Scientist: The target is a predicted acetyltransferase from Chloroflexota: MSTAFILIPAQTDDAPFLLAVYASTRADELALVDWSAEQKQAFTSMQFDAQSRHYAAYYPEAEYFIIQQGGARIGRLIVERKPKTLLLMDIALLPEYRCQGTGTAILRDLMNEACQTHKTVVLHVESFNPARRLYERLGFRAVSENGIYLEMEWRSEEDRDER

The starting design is a 66-residue minibinder: NEIREILKEILKKIAEVLPDEFAEFLLERFDEQMEKSGDDDDGFEDLINLLKLFIRFVERLLFGPN

Predicted starting complex, target first:
Amino acid sequence: MSTAFILIPAQTDDAPFLLAVYASTRADELALVDWSAEQKQAFTSMQFDAQSRHYAAYYPEAEYFIIQQGGARIGRLIVERKPKTLLLMDIALLPEYRCQGTGTAILRDLMNEACQTHKTVVLHVESFNPARRLYERLGFRAVSENGIYLEMEWRSEEDRDER
Amino acid sequence: NEIREILKEILKKIAEVLPDEFAEFLLERFDEQMEKSGDDDDGFEDLINLLKLFIRFVERLLFGPN
Repeated sequence: MSTAFILIPAQTDDAPFLLAVYASTRADELALVDWSAEQKQAFTSMQFDAQSRHYAAYYPEAEYFIIQQGGARIGRLIVERKPKTLLLMDIALLPEYRCQGTGTAILRDLMNEACQTHKTVVLHVESFNPARRLYERLGFRAVSENGIYLEMEWRSEEDRDER
Repeated sequence: NEIREILKEILKKIAEVLPDEFAEFLLERFDEQMEKSGDDDDGFEDLINLLKLFIRFVERLLFGPN
């Protein structure tokens, strides 16, 4: 029960919550600058808006979810389901819900879906992001690098091809 | 000093390639940092951190998921 979750399709009025989740993922890098809370909020709002426009333009089939646990909104999940790939575009939990196994449970649920549908799970992670170790532990492997991003893939053992 | 002038030029060049609202935000934060630092050499580390933050943002715009 402690790692149970529900995925709820995001609605337009969830945008303030989704922004709050996004801003929480930027907290460590924003600690490097001596800005007011309002200035940090403005910067992360601009980043969130830019990301949202980019995703809408380049990933029109992306699906946006609120992650819920025990009736609380705890994070966001963005995936794009294509015939051969399941692209994990973003998974983020609010700070108070991190490191409790919930992120791993969501990832394993996606990996099970990919196994059942014979898809590769693909994600991009910033090379300095601690989540990289979790992905590697779950069996993701790095396949390429682009800027600060590392592309990682996972495929079930039944679907792996040795050719 | 010369290091601060070099950082000013780098920040201005970054601002030239950003959308206007980000460029305005960057330059405002730069001006604030210069006022806080006064005439001394201290604070160039803060200017470097500002630079790092905006470079990472540009990379996320250019090289984000796929």

How does it sit?

Colleague: The structures and outcomes here all come from computation, judged at the interface, and none is measured. The binder docks through its second and third helices. Its Phe22, Phe25, Leu50, Leu53, Phe54 and Phe57 cover a largely hydrophobic patch that includes the target's Trp35, Phe43, Met46 and Ala50. Binder Arg60 forms salt bridges with target Glu29 and Glu126, and the binder's tail reaches target Tyr55 and Tyr59.

Scientist: Does F22Y, in the binder's second helix, increase binding, decrease it or leave it unchanged?

Colleague: Predicted binding increases. Tyrosine keeps the ring packing on target Met46 and Ala50 and adds a hydrogen bond to target Asp49. A hydroxyl probably suits this spot, where a greasy patch meets an acidic side chain. Binder Glu21 also gains a salt bridge to target Arg53, though it nears the like-charged Asp49. This variant becomes the incumbent, the design to beat.

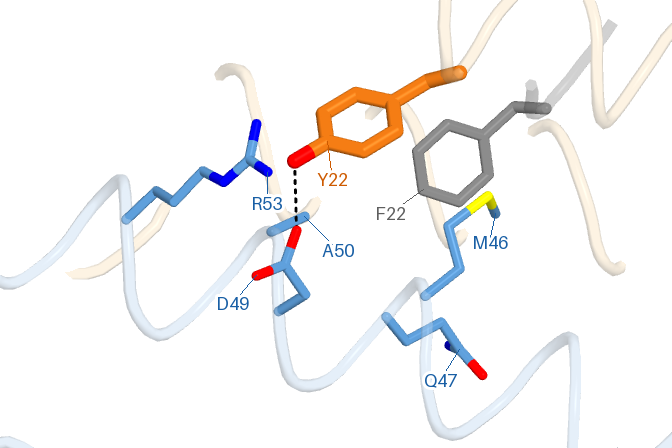
F22Y near target Met46, Asp49 and Ala50, with the old side chain gray, the new one orange and target residues blue. The close-ups each come from a single predicted structure, whose polar contacts are dashed; the description keeps to bonds found in a majority of the models.

Scientist: Does N49I, in the third helix, gain or lose affinity against the incumbent?

Colleague: It loses a great deal of predicted affinity. Binder Asn49 hydrogen-bonds to the backbone of target Leu32, whereas isoleucine can only lean on that residue. The added hydrophobic contact seems a poor trade for the bond.

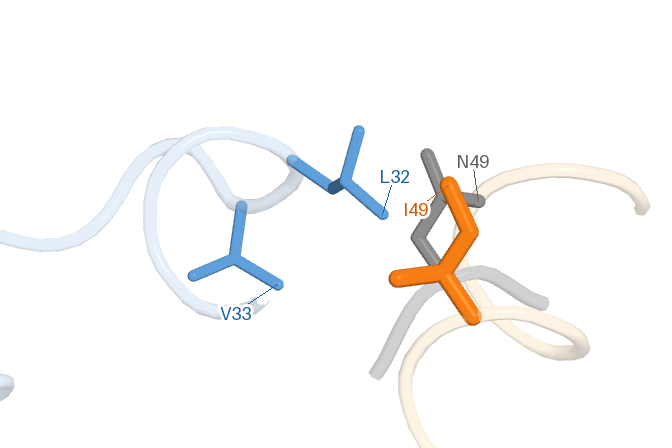
N49I beside target Leu32 and Val33.

Scientist: Would L53F, also in the third helix, help or hurt?

Colleague: It is expected to hurt. Both side chains rest against target Glu29, Leu30, Val33, Trp35 and Phe43, so the contacts here don't explain the loss. The larger, rigid ring may fit less comfortably.

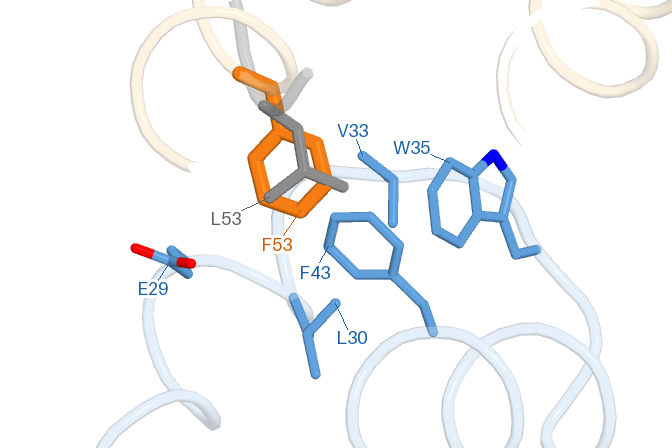
L53F among target Glu29, Leu30, Val33, Trp35 and Phe43.

Scientist: Does E32H, in the second helix, raise, lower or preserve binding?

Colleague: It lowers predicted binding sharply. Binder Glu32 only grazes target Gln39, and histidine finds no lasting partner, which hardly explains so large a drop. The effect may be indirect: binder Tyr22 loses its bond to target Asp49 and turns toward Phe43 and Gln47.

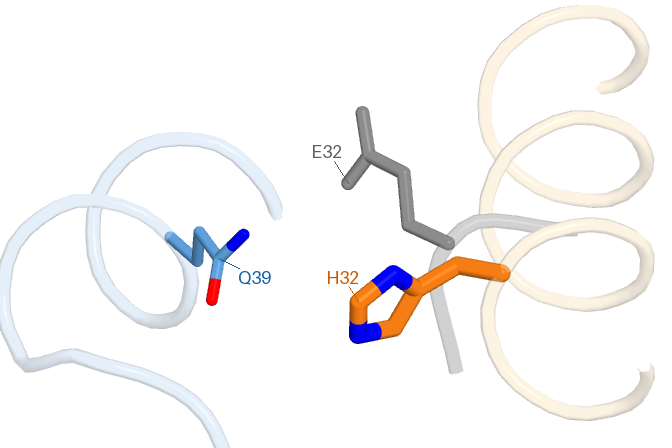
E32H near target Gln39.

Scientist: Sort L53Q for me: stronger binder, weaker binder or no change?

Colleague: A much weaker binder, by prediction, with no reliable docked arrangement. Glutamine would put a polar amide where leucine nestles against target Leu30, Val33, Trp35 and Phe43. Taken with the phenylalanine result, this suggests the pocket wants a medium-sized hydrophobic group.

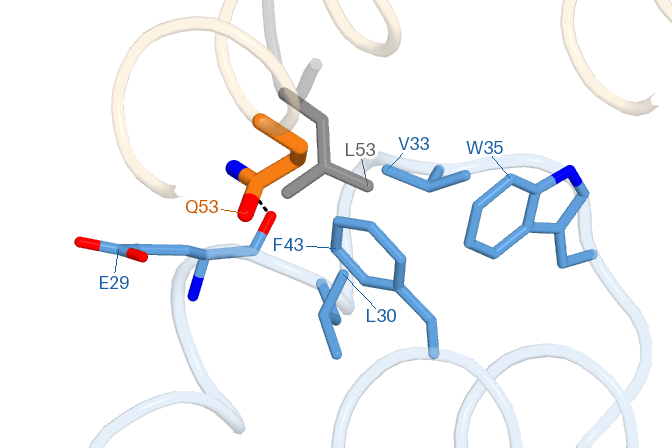
L53Q with target Leu30, Val33, Trp35 and Phe43.

Scientist: Would Q33D, in the second helix, hurt how the binder sticks?

Colleague: Yes, it's predicted to hurt badly. Binder Gln33 brushes target Asp34 and Trp35, while aspartate holds no steady contact, and binder Tyr22 loses its bond to target Asp49. Adding negative charge near Asp34 could be the trouble, and aspartate also tends to destabilize helices.

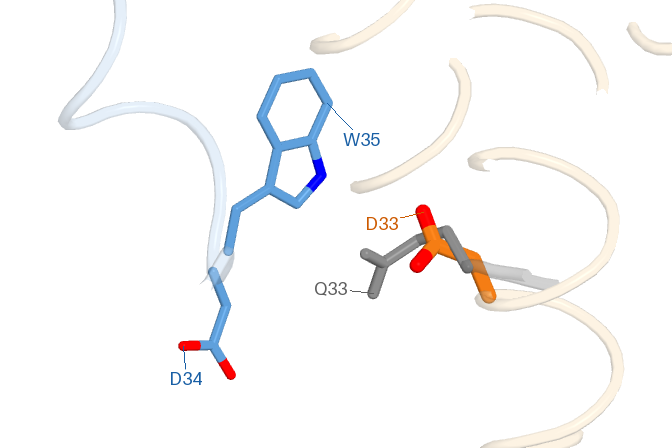
Q33D near target Asp34 and Trp35.

Scientist: How would you classify L26K in the second helix together with L50I in the third?

Colleague: Predicted binding is greatly decreased, and no dependable pose emerges. In the incumbent, Leu26 lightly touches target Phe43 and Met46, and Leu50 lies against target Trp35. Lysine brings charge to a greasy area, and isoleucine branches close to the backbone, changing the shape offered to Trp35. Either could be responsible.

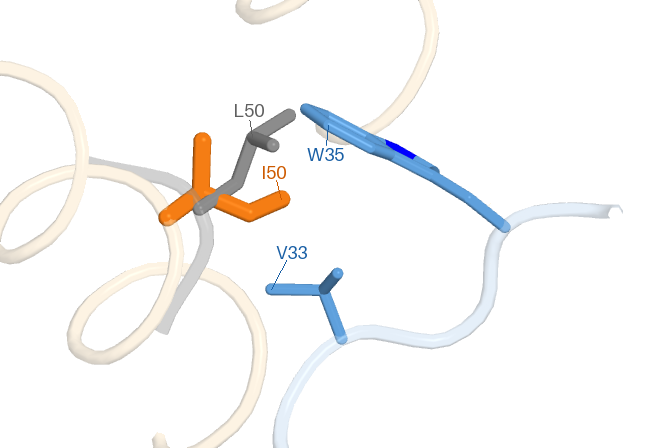
The L50I mutation of the pair, with target Val33 and Trp35.

Scientist: Does pairing L26H with R60D, in the third helix, gain or lose affinity?

Colleague: It loses heavily in the prediction, and the pose shifts. Binder His26 packs on target Phe43 and Met46 and hydrogen-bonds to Gln47. Binder Asp60 gives up arginine's salt bridges to target Glu29 and Glu126, bonding to Gln51 and Tyr55 instead. Reversing the charge beside those glutamates is a plausible cause, but the histidine may share the blame.

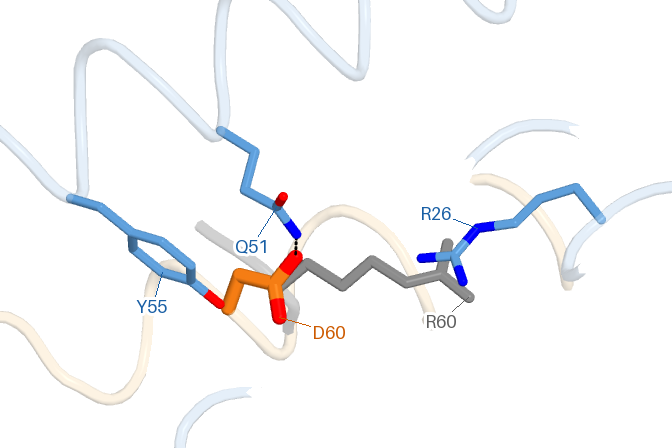
R60D with target Arg26, Gln51 and Tyr55, the old binder laid onto the new pose.

Scientist: Would F63Y, at the end of the third helix, help or hurt?

Colleague: Neither, really, as modelled. Both rings lie against target Asn146, Gly147 and Tyr149, and the hydroxyl finds no new partner. The incumbent keeps its phenylalanine.

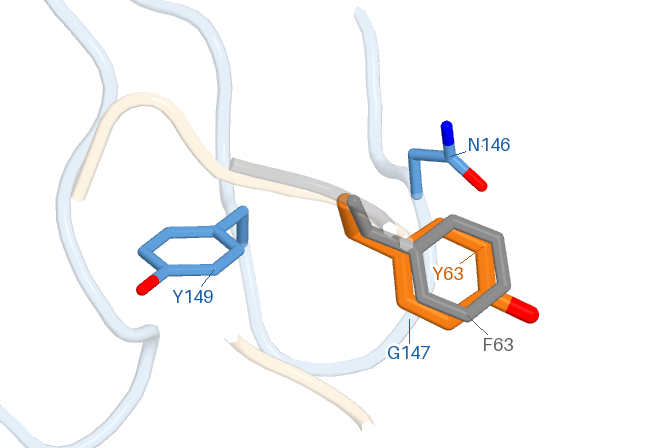
F63Y against target Asn146, Gly147 and Tyr149.

Scientist: Does G64M, in the binder's tail, raise, lower or preserve binding?

Colleague: It raises predicted binding. Glycine scarcely reaches target Tyr59 and Tyr149, while methionine's long, flexible side chain settles on target Gln51 and His54, probably filling unused space. The neighbors adjust too. Binder Pro65 stops packing on target Tyr55 and Tyr59 but gains a backbone hydrogen bond to His54, and binder Phe63 gains one to target Asn146. Met64 joins Tyr22 in the new incumbent.

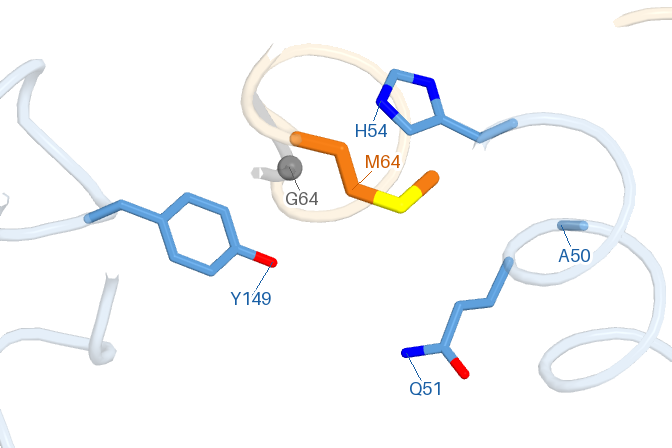
G64M near target Ala50, Gln51, His54 and Tyr149.

Scientist: Is E59K, in the third helix, stronger, weaker or no change?

Colleague: Essentially no predicted change, so the incumbent stands. Glutamate and lysine both rest on target Ile148. That contact presumably uses the carbon stretch of the side chain, leaving the sign of the charge unimportant.

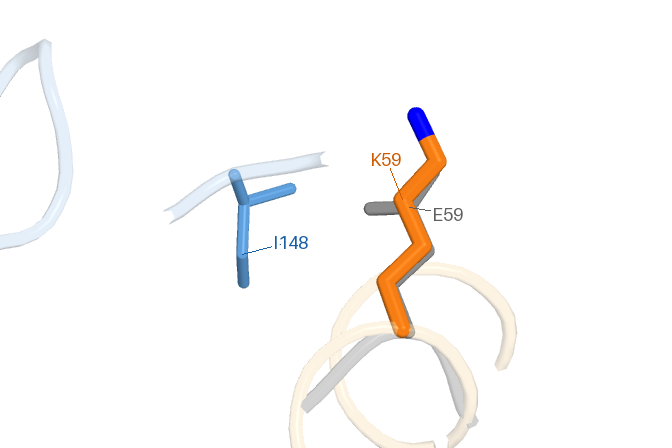
E59K beside target Ile148.

Scientist: Would F63N combined with P65A, in the tail, hurt?

Colleague: Yes, the pair is predicted to hurt. Binder Asn63 keeps target Tyr149 but loses Asn146 and Ile148. Binder Ala65 only skims target His54, without proline's packing on His124 and Tyr149 or its backbone bonds to His54 and Tyr59. Binder Asn66 also lets go of target Tyr58 and Tyr59. Removing both rings seems to loosen this end, though their shares can't be separated.

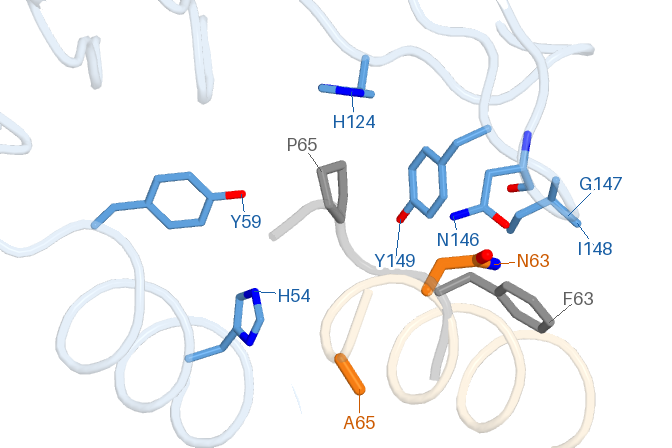
F63N and P65A with target His54, Tyr59, His124, Asn146, Ile148 and Tyr149.

Scientist: Is binding increased, decreased or unchanged by L61I, in the third helix?

Colleague: Decreased, according to the prediction. Either residue makes only glancing contact with target Ala50, which explains little. Isoleucine is less comfortable in helices and may nudge binder Phe63, which loses its hold on target Asn146's hydrogen bond and on Ile148.

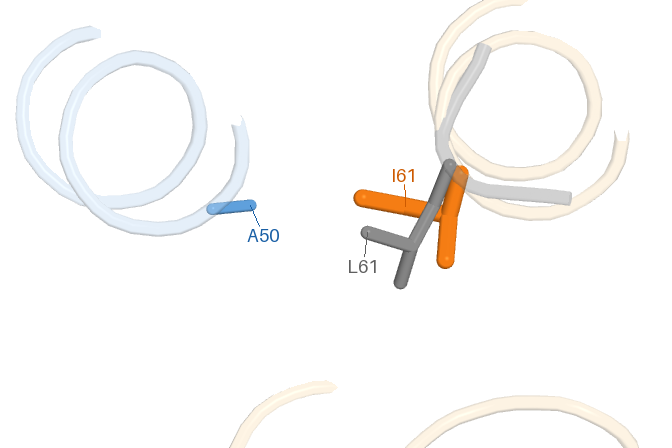
L61I near target Ala50.

Scientist: Does R56K, in the same helix, gain or lose affinity?

Colleague: Neither; predicted affinity is about conserved, and the incumbent stays. Binder Arg56 forms a salt bridge with target Glu126, while lysine just grazes target Glu29. That particular bridge appears dispensable, at least while the positive charge remains.

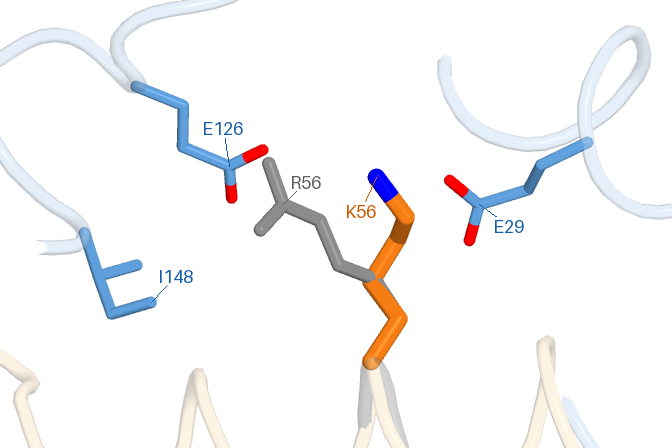
R56K with target Glu29, Glu126 and Ile148.

Scientist: Would R56Y help or hurt?

Colleague: It should hurt, by the prediction. Tyrosine trades the Glu126 bridge for packing on target Phe128. Since lysine loses that bridge harmlessly, the cost more likely comes from removing positive charge near the target's glutamates, or from the ring's bulk. Binder Tyr22 also loses its bond to target Asp49.

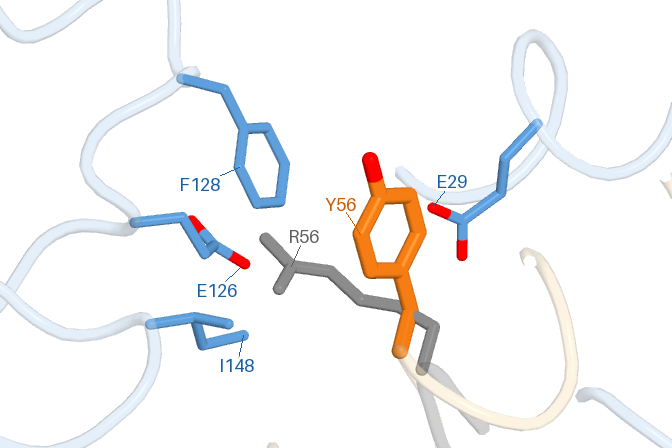
R56Y with target Glu29, Glu126, Phe128 and Ile148.

Scientist: Do F25M and L26F, together in the second helix, raise, lower or preserve binding?

Colleague: They lower computed binding. Binder Met25 keeps target Phe43 and Met46 but loses Ala42, and binder Phe26 presses on target Phe43, which leucine only brushes. The bond from binder Tyr22 to target Asp49 disappears again. Moving the ring along by a residue may disturb the helix's seating, though neither mutation can be singled out.

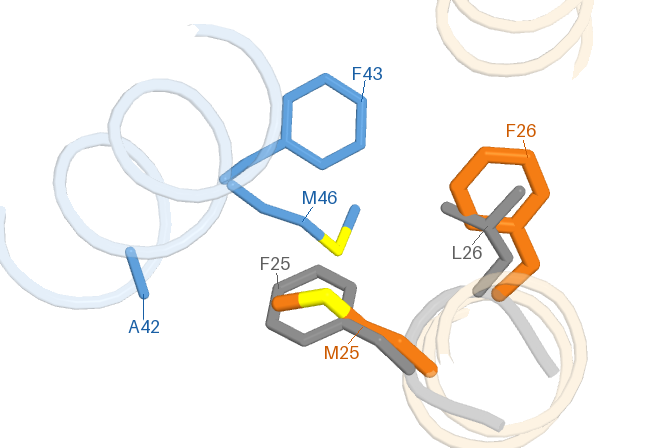
F25M and L26F against target Ala42, Phe43 and Met46.

Scientist: Which bin does N49M, in the third helix, go in: stronger, weaker or no change?

Colleague: Much weaker, as predicted. Like isoleucine, methionine packs on target Leu32 but cannot make asparagine's hydrogen bond to its backbone. With both branched and unbranched replacements faring poorly, asparagine's small polar side chain looks like the important feature.

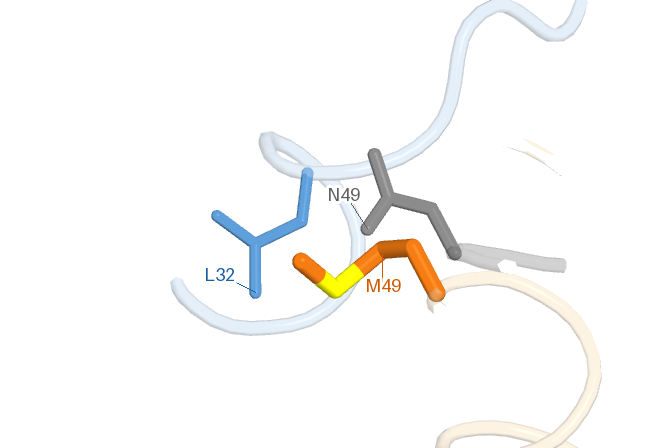
N49M beside target Leu32.

Scientist: Would F25L with R29L, both in the second helix, hurt?

Colleague: No, they're predicted to help, actually. Binder Leu25 keeps target Ala42 and Met46 while releasing Phe43. Binder Leu29 covers target Trp35, Gln39 and Phe43, where arginine reaches only Trp35. Binder Leu26 also settles on target Met46, and binder Glu32 bonds to target Gln39. The leucines probably make a better fitting hydrophobic face, but the credit belongs to the pair. Both enter the incumbent.

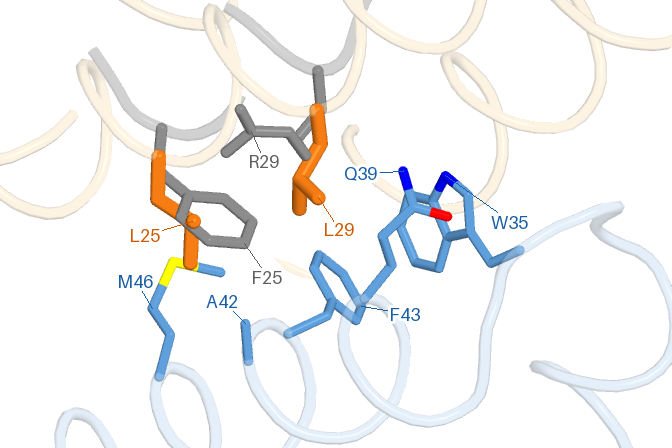
F25L and R29L with target Trp35, Gln39, Ala42, Phe43 and Met46.

Scientist: How would you classify L62Q, in the third helix?

Colleague: Predicted binding is about unchanged. Neither side chain keeps any contact with the target, which probably explains why a polar swap is tolerated. The incumbent retains leucine.

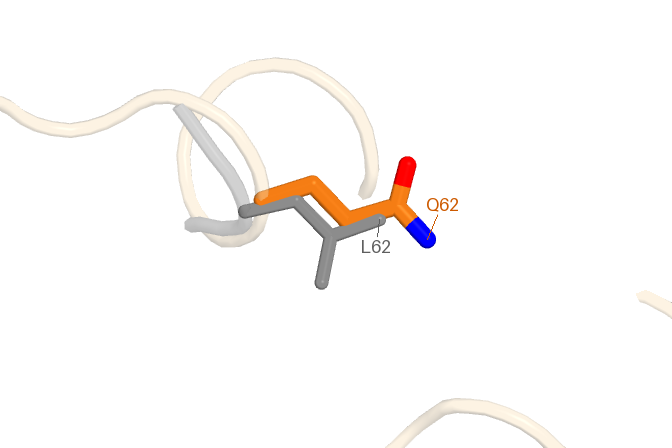
L62Q, with no target residue close enough to be drawn.

Scientist: Which design comes out best overall?

Colleague: The one carrying F22Y, F25L, R29L and G64M. It has a confidently modelled interface and is predicted to bind far better than the start: NEIREILKEILKKIAEVLPDEYAELLLELFDEQMEKSGDDDDGFEDLINLLKLFIRFVERLLFMPN

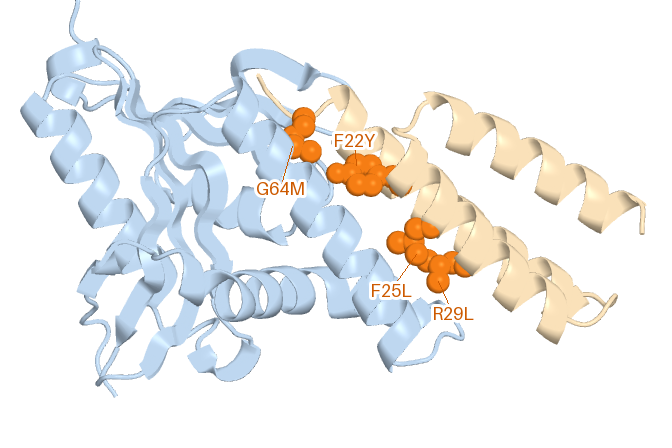
The whole final complex, with the target pale blue, the binder pale orange and side chains that differ from the start as orange spheres.

Scientist: So what does this target want from a binder?

Colleague: The predictions favor a close-fitting hydrophobic face over target Trp35, Phe43 and Met46. On the binder, that means leucines at 25, 26, 29, 50 and 53, supported by Phe54 and Phe57. Around that face, they favor Tyr22 reaching target Asp49, asparagine at 49, and Arg60 between target Glu29 and Glu126, with arginine or lysine at 56. Toward the tail, they favor an aromatic ring at 63, methionine at 64 against target Gln51 and His54, and keeping Pro65.

They disfavor glutamine or phenylalanine at binder position 53, hydrophobic replacements at 49, and tyrosine at 56. Charge at 26 and an acid at 60 are suspect, though each appears only in a pair. Light contact doesn't make a position free to change: binder Glu32, Gln33 and Leu61 all fare better than their replacements, while 59 and 62 tolerate the swaps tried.